Mutational analysis of an antibody Fv against a bacterial HNH endonuclease

The starting design is an antibody Fv of 236 residues that sits across the strands and neighbouring helices of a bacterial HNH endonuclease, touching it mainly through the three heavy-chain CDR loops. All structures and outcomes described here are computed, and none has been confirmed by experiment.

Target sequence: MTTTTSDFRNELIRLLAKAQEFGFIAVDINAGQIHRRVGDYPGKDHRMPACCAAMLGTMTLDDEIVVQPPSGKGARLTIRYRLPRPPVK

Starting design: VH: QVQLVQSGAEVRKPGASVTVSCKTSGYTITFFEMVWVRQAPGQGLEWMGVINPYKGKAYFAQKFKGRVTLTRDTSTSTVFMELSSLRSDDTAIYYCARLYLVIDDDLPYQYIDFWGQGTLVTVSS VL: DIVMTQSPLSLPVTPGEAASISCRSSQSLVNNNGLNALDWYLQKPGQSPQLLIYLASRRHTGVPHRFSGSGSGTEFTLKISRVEAEDVGVYYCMQSIEGRTFGQGTKVEIK

Predicted starting complex, target first:
């Protein structure tokens, strides 16, 4: 199976790259926003834990969690990402 | 809670300089740009410029180029606006305000989401 | 420079009435992404301004649905469907495609 986490990560990277292209220095990304864009949300087949994992897994020490849902994996998860993104090693 | 708390009122004579500080709390200052806007008594709002507090780079309205300096001190979470060569028509309330970035239908857009309380600067002989 | 012109400059209203404020720019406010870079702010008496509408028509979080914005290019409108006493203050449009320029303001007050 192609991982759902990869789909969410690709969408996240796309939005971050867009904001970075225009010279912005940070952007807030909400998990519900990402999942609606990838698909199947809201709905009973949603993959919100995978979306949240992709968002958390993309963080660096320069990023901040702005909203932490009680479960850690809810649609309210909101992360403030520093721009530009550091180079991949 | 995001807060922008500005320094107190100032009185100056024509030809002097003034610095207004804007101390932030509730977020890390380097994440968002900060604009400065003034409002003369009984008048509308006038944009003065913007600072990128991450890089320290600033841009100004043409009217204020050469007279306005914007700086920041990230260790104290504070932005500073200095206006030099003051004239009596510089009497105004000066506001700092944060630019927030939103993504709307995949497109980035900035708007002003929080304002400081304002600082009255009076220039009189 | 972009000139922003509001009308009317003074707008006395009876509570429960609709209100409409016009904003005109000297040039198109469509930015490089095709978005209308026009925002509306309210400055209540004795307060700092607060955002109502961004991108001509998007309500900012917490703004009551009685506020709506419309328009594109050079002509924009803010409407208040049923004015309440808390809506008094000065309304400003602002362009953000080249620097930032506010309109002159429209003072809304209860008559």
């Amino acid at each position: 199976m192609t991982t759902t986490t990869s789909d969410f990560r690709n969408e996240l990277i796309r939005l971050l790259a867009k904001a970075q292209e225009f010279g912005f220095i940070a952007v807030d990304i909400n998990a519900g926003q990402i999942h609606r864009r990838v698909g199947d949300y809201p709905g009973k087949d949603h993959r919100m834990p995978a979306c949240c994992a992709a968002m958390l897994g993309t963080m660096t020490l320069d990023d901040e969690i702005v909203v932490q849902p009680p479960s850690g994996k809810g649609a309210r998860l909101t992360i403030r990402y520093r721009l530009p993104r550091p180079p991949v090693k | 809670q995001v807060q922008l708390v500005q320094s107190g009122a100032e009185v100056r004579k024509p030809g002097a300089s003034v610095t207004v500080s804007c101390k932030t709390s509730g977020y890390t200052i380097t994440f968002f740009e900060m604009v400065w806007v003034r409002q003369a008594p009984g008048q509308g709002l006038e944009w003065m410029g913007v600072i990128n507090p991450y890089k320290g780079k600033a841009y100004f309205a043409q009217k204020f180029k050469g007279r306005v300096t914007l700086t920041r001190d990230t260790s104290t979470s504070t932005v500073f606006m200095e206006l030099s060569s003051l004239r009596s028509d510089d009497t105004a309330i000066y506001y700092c305000a944060r630019l927030y970035l939103v993504i709307d239908d995949d497109l980035p857009y900035q708007y002003i989401d929080f304002w400081g309380q304002g600082t009255l600067v009076t220039v009189s002989s | 420079d972009i000139v922003m012109t509001q009308s009317p400059l003074s707008l006395p209203v009876t509570p429960g009435e609709a209100a409409s404020i016009s904003c005109r720019s000297s040039q198109s406010l469509v930015n490089n992404n095709g978005l209308n870079a026009l925002d509306w702010y309210l400055q209540k008496p004795g307060q700092s301004p607060q955002l109502l509408i961004y991108l001509a028509s998007r309500r900012h979080t917490g703004v009551p649905h009685r506020f709506s914005g419309s328009g594109s290019g050079t002509e924009f409108t803010l409407k208040i469907s049923r004015v309440e006493a808390e809506d008094v203050g000065v309304y400003y449009c602002m362009q953000s495609i080249e620097g930032r320029t506010f309109g002159q303001g429209t003072k809304v007050e209860i008559k």

Numbering runs sequentially along each chain and follows no antibody scheme; binder residues are labelled heavy or light. CDR-H1 meets target Ala26, Glu64, Arg80 and Arg82, while CDR-H2 rests against target Ile25 and Arg82. CDR-H3 covers target Phe22, Phe24, Val27 and Asp28 and forms salt bridges to target Arg14 and Arg37. Light Asn33 also lies against target Phe22. Each step modifies the incumbent, the best design up to that point.

Step 1 changes heavy proline 108 to methionine in CDR-H3, where the proline lies against target Phe22 and Phe24. Predicted binding goes up, and the variant becomes the incumbent. Methionine keeps both aromatic partners and also reaches target Lys18 and Ala19, so its longer, flexible side chain probably covers helix surface that the compact proline leaves open. A close approach between two negative charges, heavy Asp106 and target Glu11, also disappears.

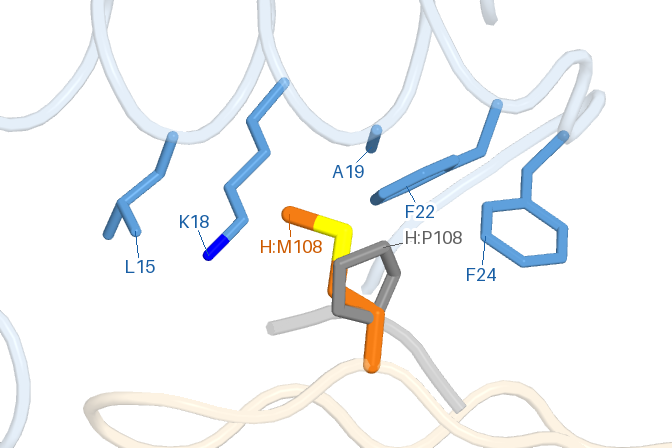
Heavy proline 108 (old side chain, gray) to methionine (new side chain, orange), with target Leu15, Lys18, Ala19, Phe22 and Phe24 in blue. In every panel, a dashed line is a polar contact in that particular model; the text follows the consensus of the predictions, so the two can differ.

Step 2 combines heavy phenylalanine 31 to serine with heavy methionine 108 to proline. The CDR-H1 phenylalanine nestles among target Ala26, Glu64, Arg80 and Arg82, and the methionine holds the patch just described. Against the incumbent, modelled binding is far weaker, and the pair is discarded. The variant has no reliable placement on the target. Because it differs from the starting design only at heavy position 31, the missing ring is the likely cause of that uncertainty.

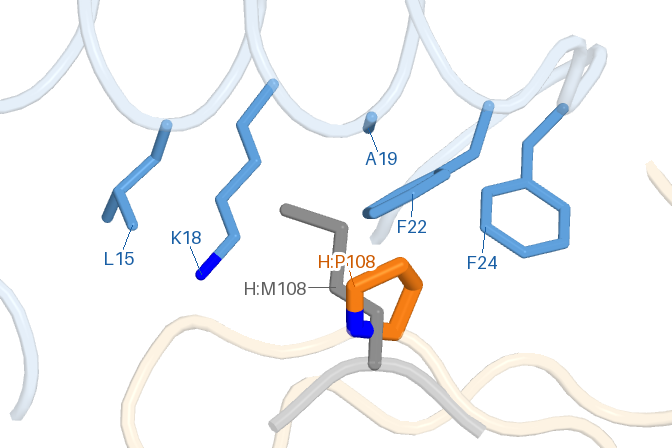
Heavy methionine 108 to proline, laid onto the earlier design's pose, with target Leu15, Lys18, Ala19, Phe22 and Phe24.

Step 3 changes heavy threonine 28 to serine, at a CDR-H1 position that hydrogen-bonds to target Glu64. Predicted binding resembles that of the incumbent, which is retained. Serine keeps a hydroxyl but makes no persistent contact, suggesting that this hydrogen bond contributes little.

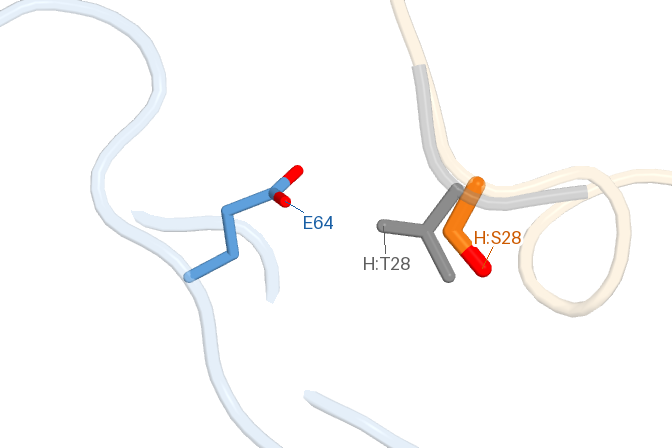
Heavy threonine 28 to serine, beside target Glu64.

Step 4 pairs heavy phenylalanine 31 to tyrosine with light asparagine 33 to tryptophan. The phenylalanine occupies its site by target Arg80 and Arg82, while the CDR-L1 asparagine only grazes target Phe22 in the incumbent. The pair is predicted to weaken binding and is dropped. Tyrosine preserves the ring contacts and adds a hydrogen bond to the backbone of target Asp62, and tryptophan settles against target Phe22. These added contacts do not explain the decline, and neither mutation can be blamed alone.

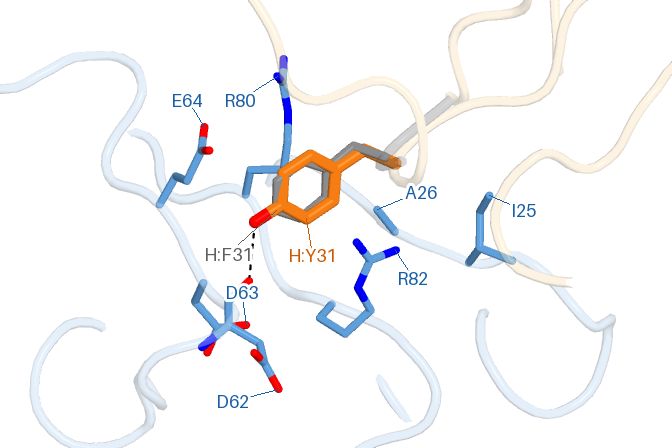
Heavy phenylalanine 31 to tyrosine, among target Ala26, Asp62, Glu64, Arg80 and Arg82.

Step 5 changes heavy isoleucine 103 to leucine. This CDR-H3 residue touches target Val27 and makes a backbone hydrogen bond to target Gln33. According to the model, the mutation probably does not alter affinity, so isoleucine stays. Leucine retains the hydrogen bond but leans on target Leu15 instead of Val27, apparently trading one hydrophobic contact for another of similar value.

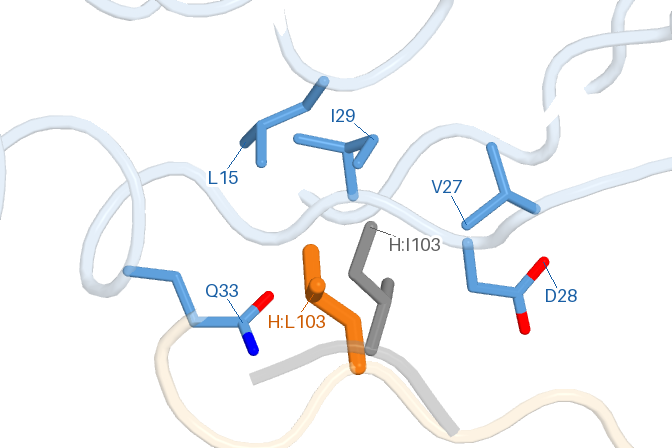
Heavy isoleucine 103 to leucine, with target Leu15, Val27 and Gln33.

Step 6 changes heavy tyrosine 27 to phenylalanine, at a CDR-H1 position that only brushes target Arg80. The predicted outcome is no change in affinity, and the incumbent stands. Phenylalanine makes the same marginal contact, so the hydroxyl seems to do little for the interface.

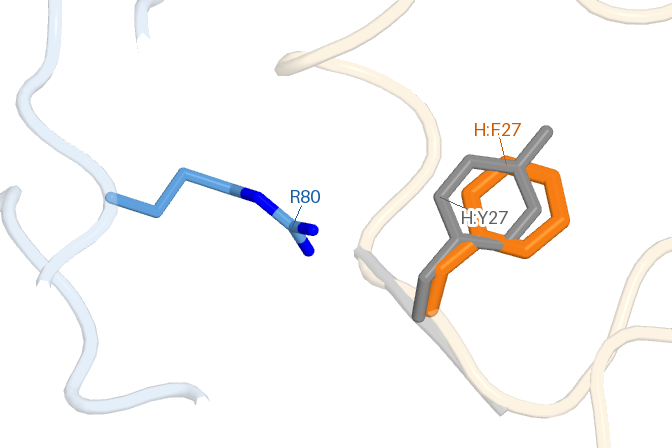
Heavy tyrosine 27 to phenylalanine, near target Arg80.

Step 7 introduces heavy threonine 30 to valine and heavy glutamate 33 to aspartate, both in CDR-H1. The threonine hydrogen-bonds to target Arg82 through both backbone and side chain, while the glutamate lightly touches target Ile25. Computed binding falls sharply, and neither mutation is kept. No dependable bound arrangement emerges. Valine is close to threonine in shape but lacks its hydroxyl, which offers a plausible explanation, although shortening the acidic side chain may also matter.

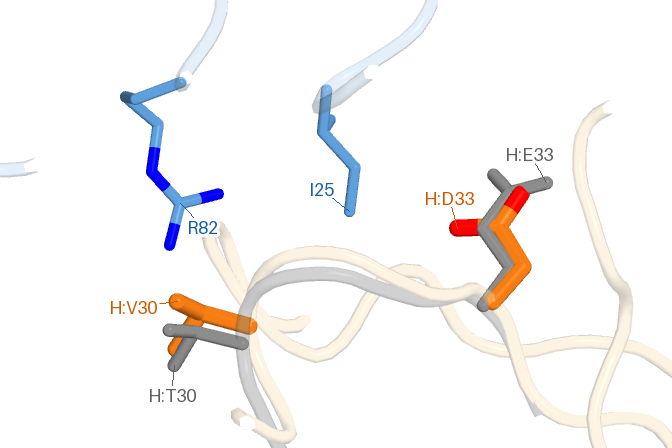
Heavy threonine 30 to valine and glutamate 33 to aspartate, laid onto the earlier design's pose, with target Ile25 and Arg82.

Step 8 changes heavy phenylalanine 31 to leucine, replacing the ring that contacts target Ala26, Glu64, Arg80 and Arg82. Relative to the incumbent, predicted binding is much weaker, and phenylalanine is retained. The variant cannot be placed on the target with confidence. Hydrophobicity alone therefore seems insufficient here: a flat aromatic face can lie along arginine side chains in a way that branched leucine cannot.

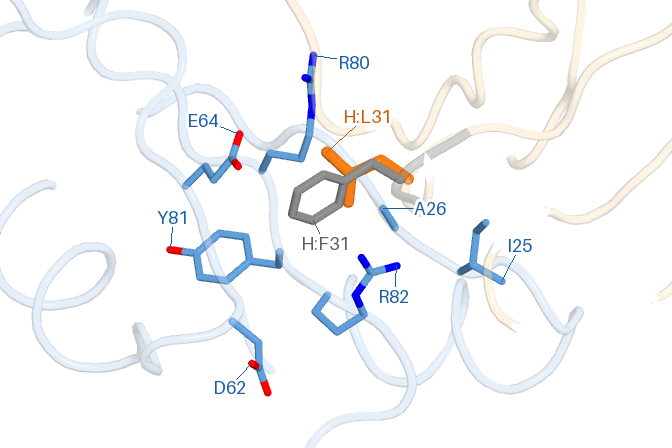
Heavy phenylalanine 31 to leucine, laid onto the earlier design's pose, with target Ala26, Glu64, Arg80 and Arg82.

Step 9 combines heavy phenylalanine 31 to tyrosine with heavy aspartate 104 to tyrosine. The phenylalanine sits in the same strand site, and the CDR-H3 aspartate skims target Gln33. Modelled binding trails that of the incumbent, and the pair is set aside. Heavy Tyr31 again keeps the ring contacts and bonds to the backbone of target Asp62, whereas heavy Tyr104 finds no lasting partner. Heavy Thr28 loses its bond to target Glu64, and heavy Asp106 comes close to the like-charged target Glu11. Both variants with heavy Tyr31 fare worse, hinting at a cost of accommodating its hydroxyl, but neither isolates it.

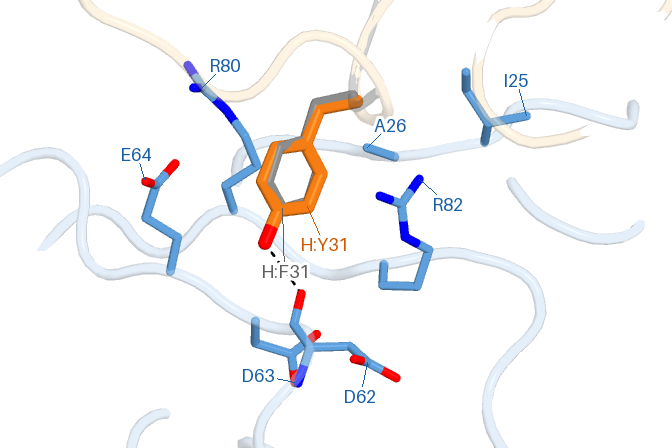
Heavy phenylalanine 31 to tyrosine, surrounded by target Ala26, Asp62, Glu64, Arg80 and Arg82.

Step 10 changes heavy phenylalanine 32 to tyrosine, where the CDR-H1 ring rests on target Arg80. The mutation is predicted to weaken binding greatly and is rejected. Tyrosine still lies against that arginine and now hydrogen-bonds to it, but heavy Tyr100 loses its packing against target Asp28. The hydroxyl may disturb the fit of neighbouring CDR-H3, though the contacts hardly account for so large a loss.

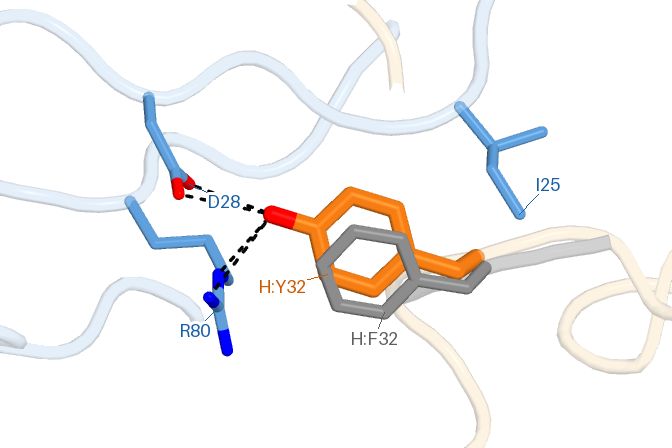
Heavy phenylalanine 32 to tyrosine, with target Ile25, Asp28 and Arg80.

Step 11 introduces heavy leucine 101 to serine and heavy aspartate 105 to glycine, both in CDR-H3. The leucine contacts target Phe24 and Val27, and the aspartate engages target Arg37 through a salt bridge and a backbone hydrogen bond. According to the model, the pair probably raises affinity, and both mutations enter the incumbent. Serine touches only target Phe24, while glycine makes just glancing contact with target Leu15 and Arg37. The thinner contacts do not explain the gain. Smaller residues may let the loop settle with less strain, but their separate contributions are unknown.

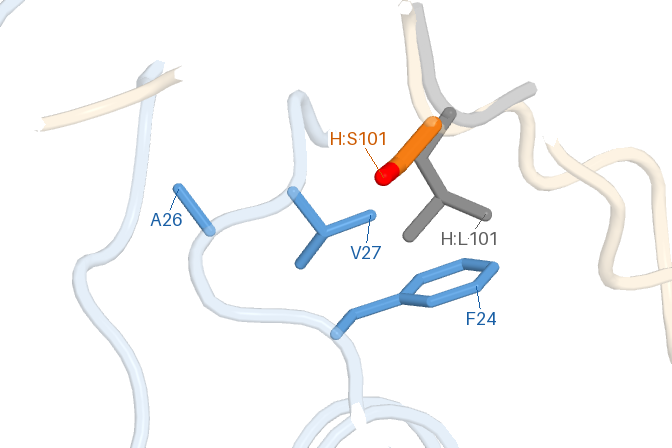
Heavy leucine 101 to serine, with target Phe24, Ala26 and Val27.

Step 12 changes light histidine 60 to tyrosine, at a CDR-L2 position with no consistent target contact. The prediction is for unchanged affinity, and histidine remains. Tyrosine does not engage the target either, so its larger ring presumably has nothing to act on.

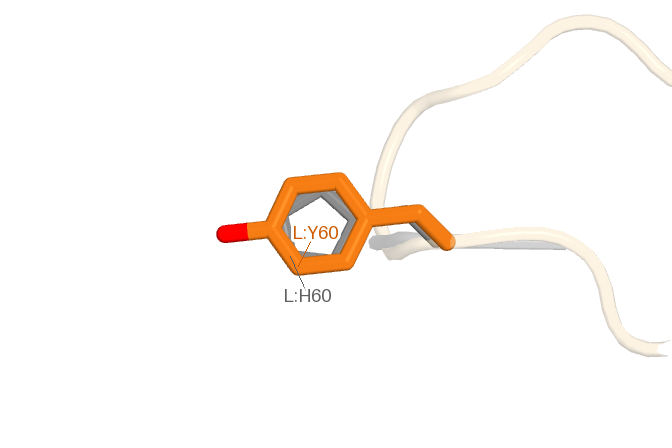
Light histidine 60 to tyrosine, with no target residue close enough to be drawn.

Step 13 changes heavy methionine 34 to leucine, at a CDR-H1 position that makes no sustained contact with the target. Predicted binding stays put, as does the incumbent. Leucine is likewise out of contact, and although light Asn33 now rests on target Phe22, that shift appears to count for little.

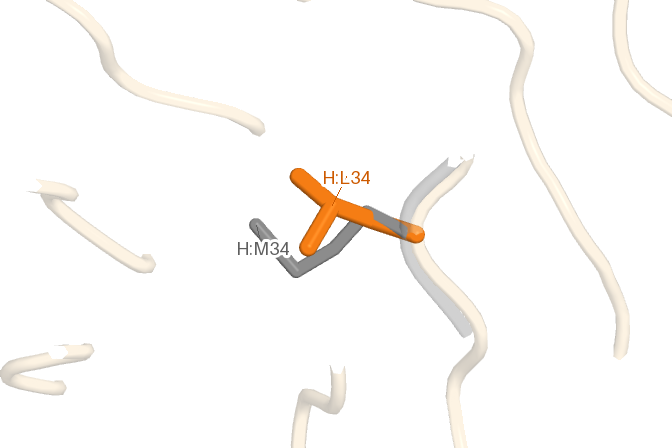
Heavy methionine 34 to leucine, with no target residue near enough to show.

Step 14 changes light histidine 60 to alanine, removing a ring that has no regular partner on the target. Modelled binding is equivalent to the incumbent's, and the mutation is not adopted. Alanine gains no contact, while light Asn33 again closes on target Phe22. Tolerance of both tyrosine and alanine suggests that light position 60 lies outside the working interface.

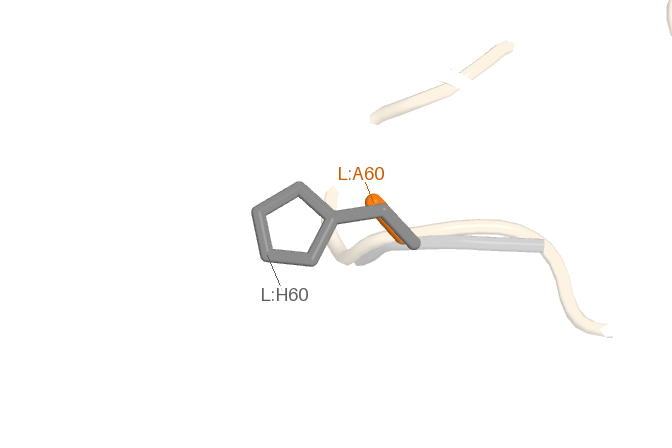
Light histidine 60 to alanine, with no target residue within drawing range.

Step 15 changes heavy threonine 28 to lysine, replacing the hydrogen-bond partner of target Glu64. Expected binding is similar to that of the incumbent, so threonine is kept. Lysine lies along the glutamate and forms a salt bridge with it. The attraction may be offset by the cost of desolvating and ordering a long side chain; together with the serine result, this suggests that the position has little influence.

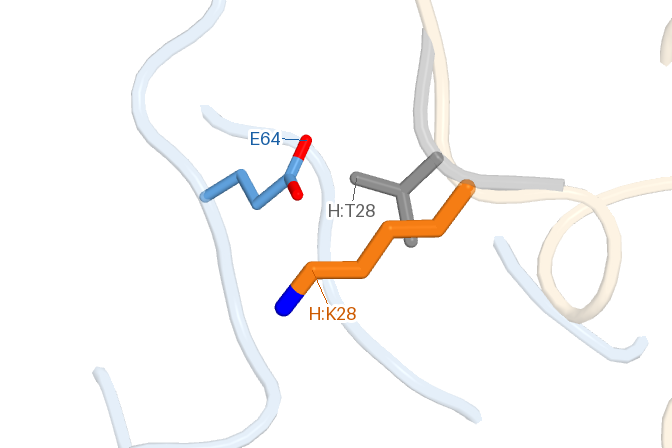
Heavy threonine 28 to lysine, beside target Glu64.

Step 16 changes heavy leucine 107 to glycine, at a CDR-H3 position without stable target contact. The mutation is predicted to strengthen binding and is carried forward. Glycine itself does not engage the target, but heavy Gly105 gains a backbone hydrogen bond to target Arg37. The effect is probably indirect, since glycine allows backbone angles that could bring the loop closer to the helix.

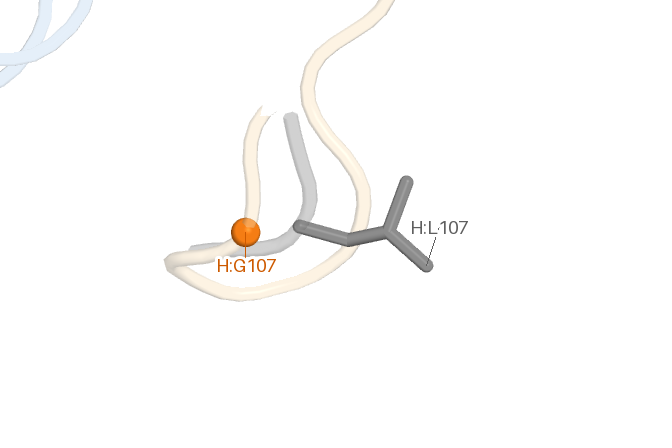
Heavy leucine 107 to glycine, with no target residue close enough to appear.

The best design overall thus carries four heavy-chain mutations, all in CDR-H3: leucine 101 to serine, aspartate 105 to glycine, leucine 107 to glycine and proline 108 to methionine. It is predicted to bind far better than the starting design, and its interface is modelled with confidence.

Final design: VH: QVQLVQSGAEVRKPGASVTVSCKTSGYTITFFEMVWVRQAPGQGLEWMGVINPYKGKAYFAQKFKGRVTLTRDTSTSTVFMELSSLRSDDTAIYYCARLYSVIDGDGMYQYIDFWGQGTLVTVSS VL: DIVMTQSPLSLPVTPGEAASISCRSSQSLVNNNGLNALDWYLQKPGQSPQLLIYLASRRHTGVPHRFSGSGSGTEFTLKISRVEAEDVGVYYCMQSIEGRTFGQGTKVEIK

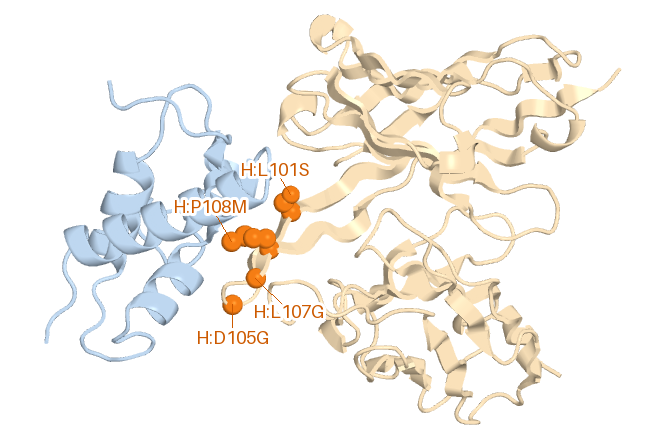
The whole final complex, with the target in pale blue, the binder in pale orange and side chains that differ from the start as orange spheres.

The predictions favor a binder that holds this target in two regions. On the strands, they favor phenylalanine at heavy 31, against target Ala26, Glu64, Arg80 and Arg82, and at heavy 32, against target Arg80. Heavy Thr30 and Tyr100 supply hydrogen bonds to target Arg82 and Asp28 respectively, though neither is tested alone. On the helical side, they favor a long, flexible hydrophobic residue at heavy 108, spanning target Lys18, Ala19, Phe22 and Phe24, and accept either isoleucine or leucine at heavy 103. Small residues suit the surrounding loop, namely heavy Gly107 and, as a pair, heavy Ser101 and Gly105, with the unmutated heavy Asp106 offering a negative charge to target Arg14, Lys18 and Arg37.

The predictions argue against removing the ring at heavy 31, adding a hydroxyl at heavy 32 and possibly 31, and combining valine at heavy 30 with aspartate at heavy 33. The substitutions tried at heavy 27, 28 and 34 and light 60 offer little. Overall, they favor preserving the CDR-H1 phenylalanines and giving CDR-H3 flexibility and hydrophobic reach over adding polar side-chain contacts.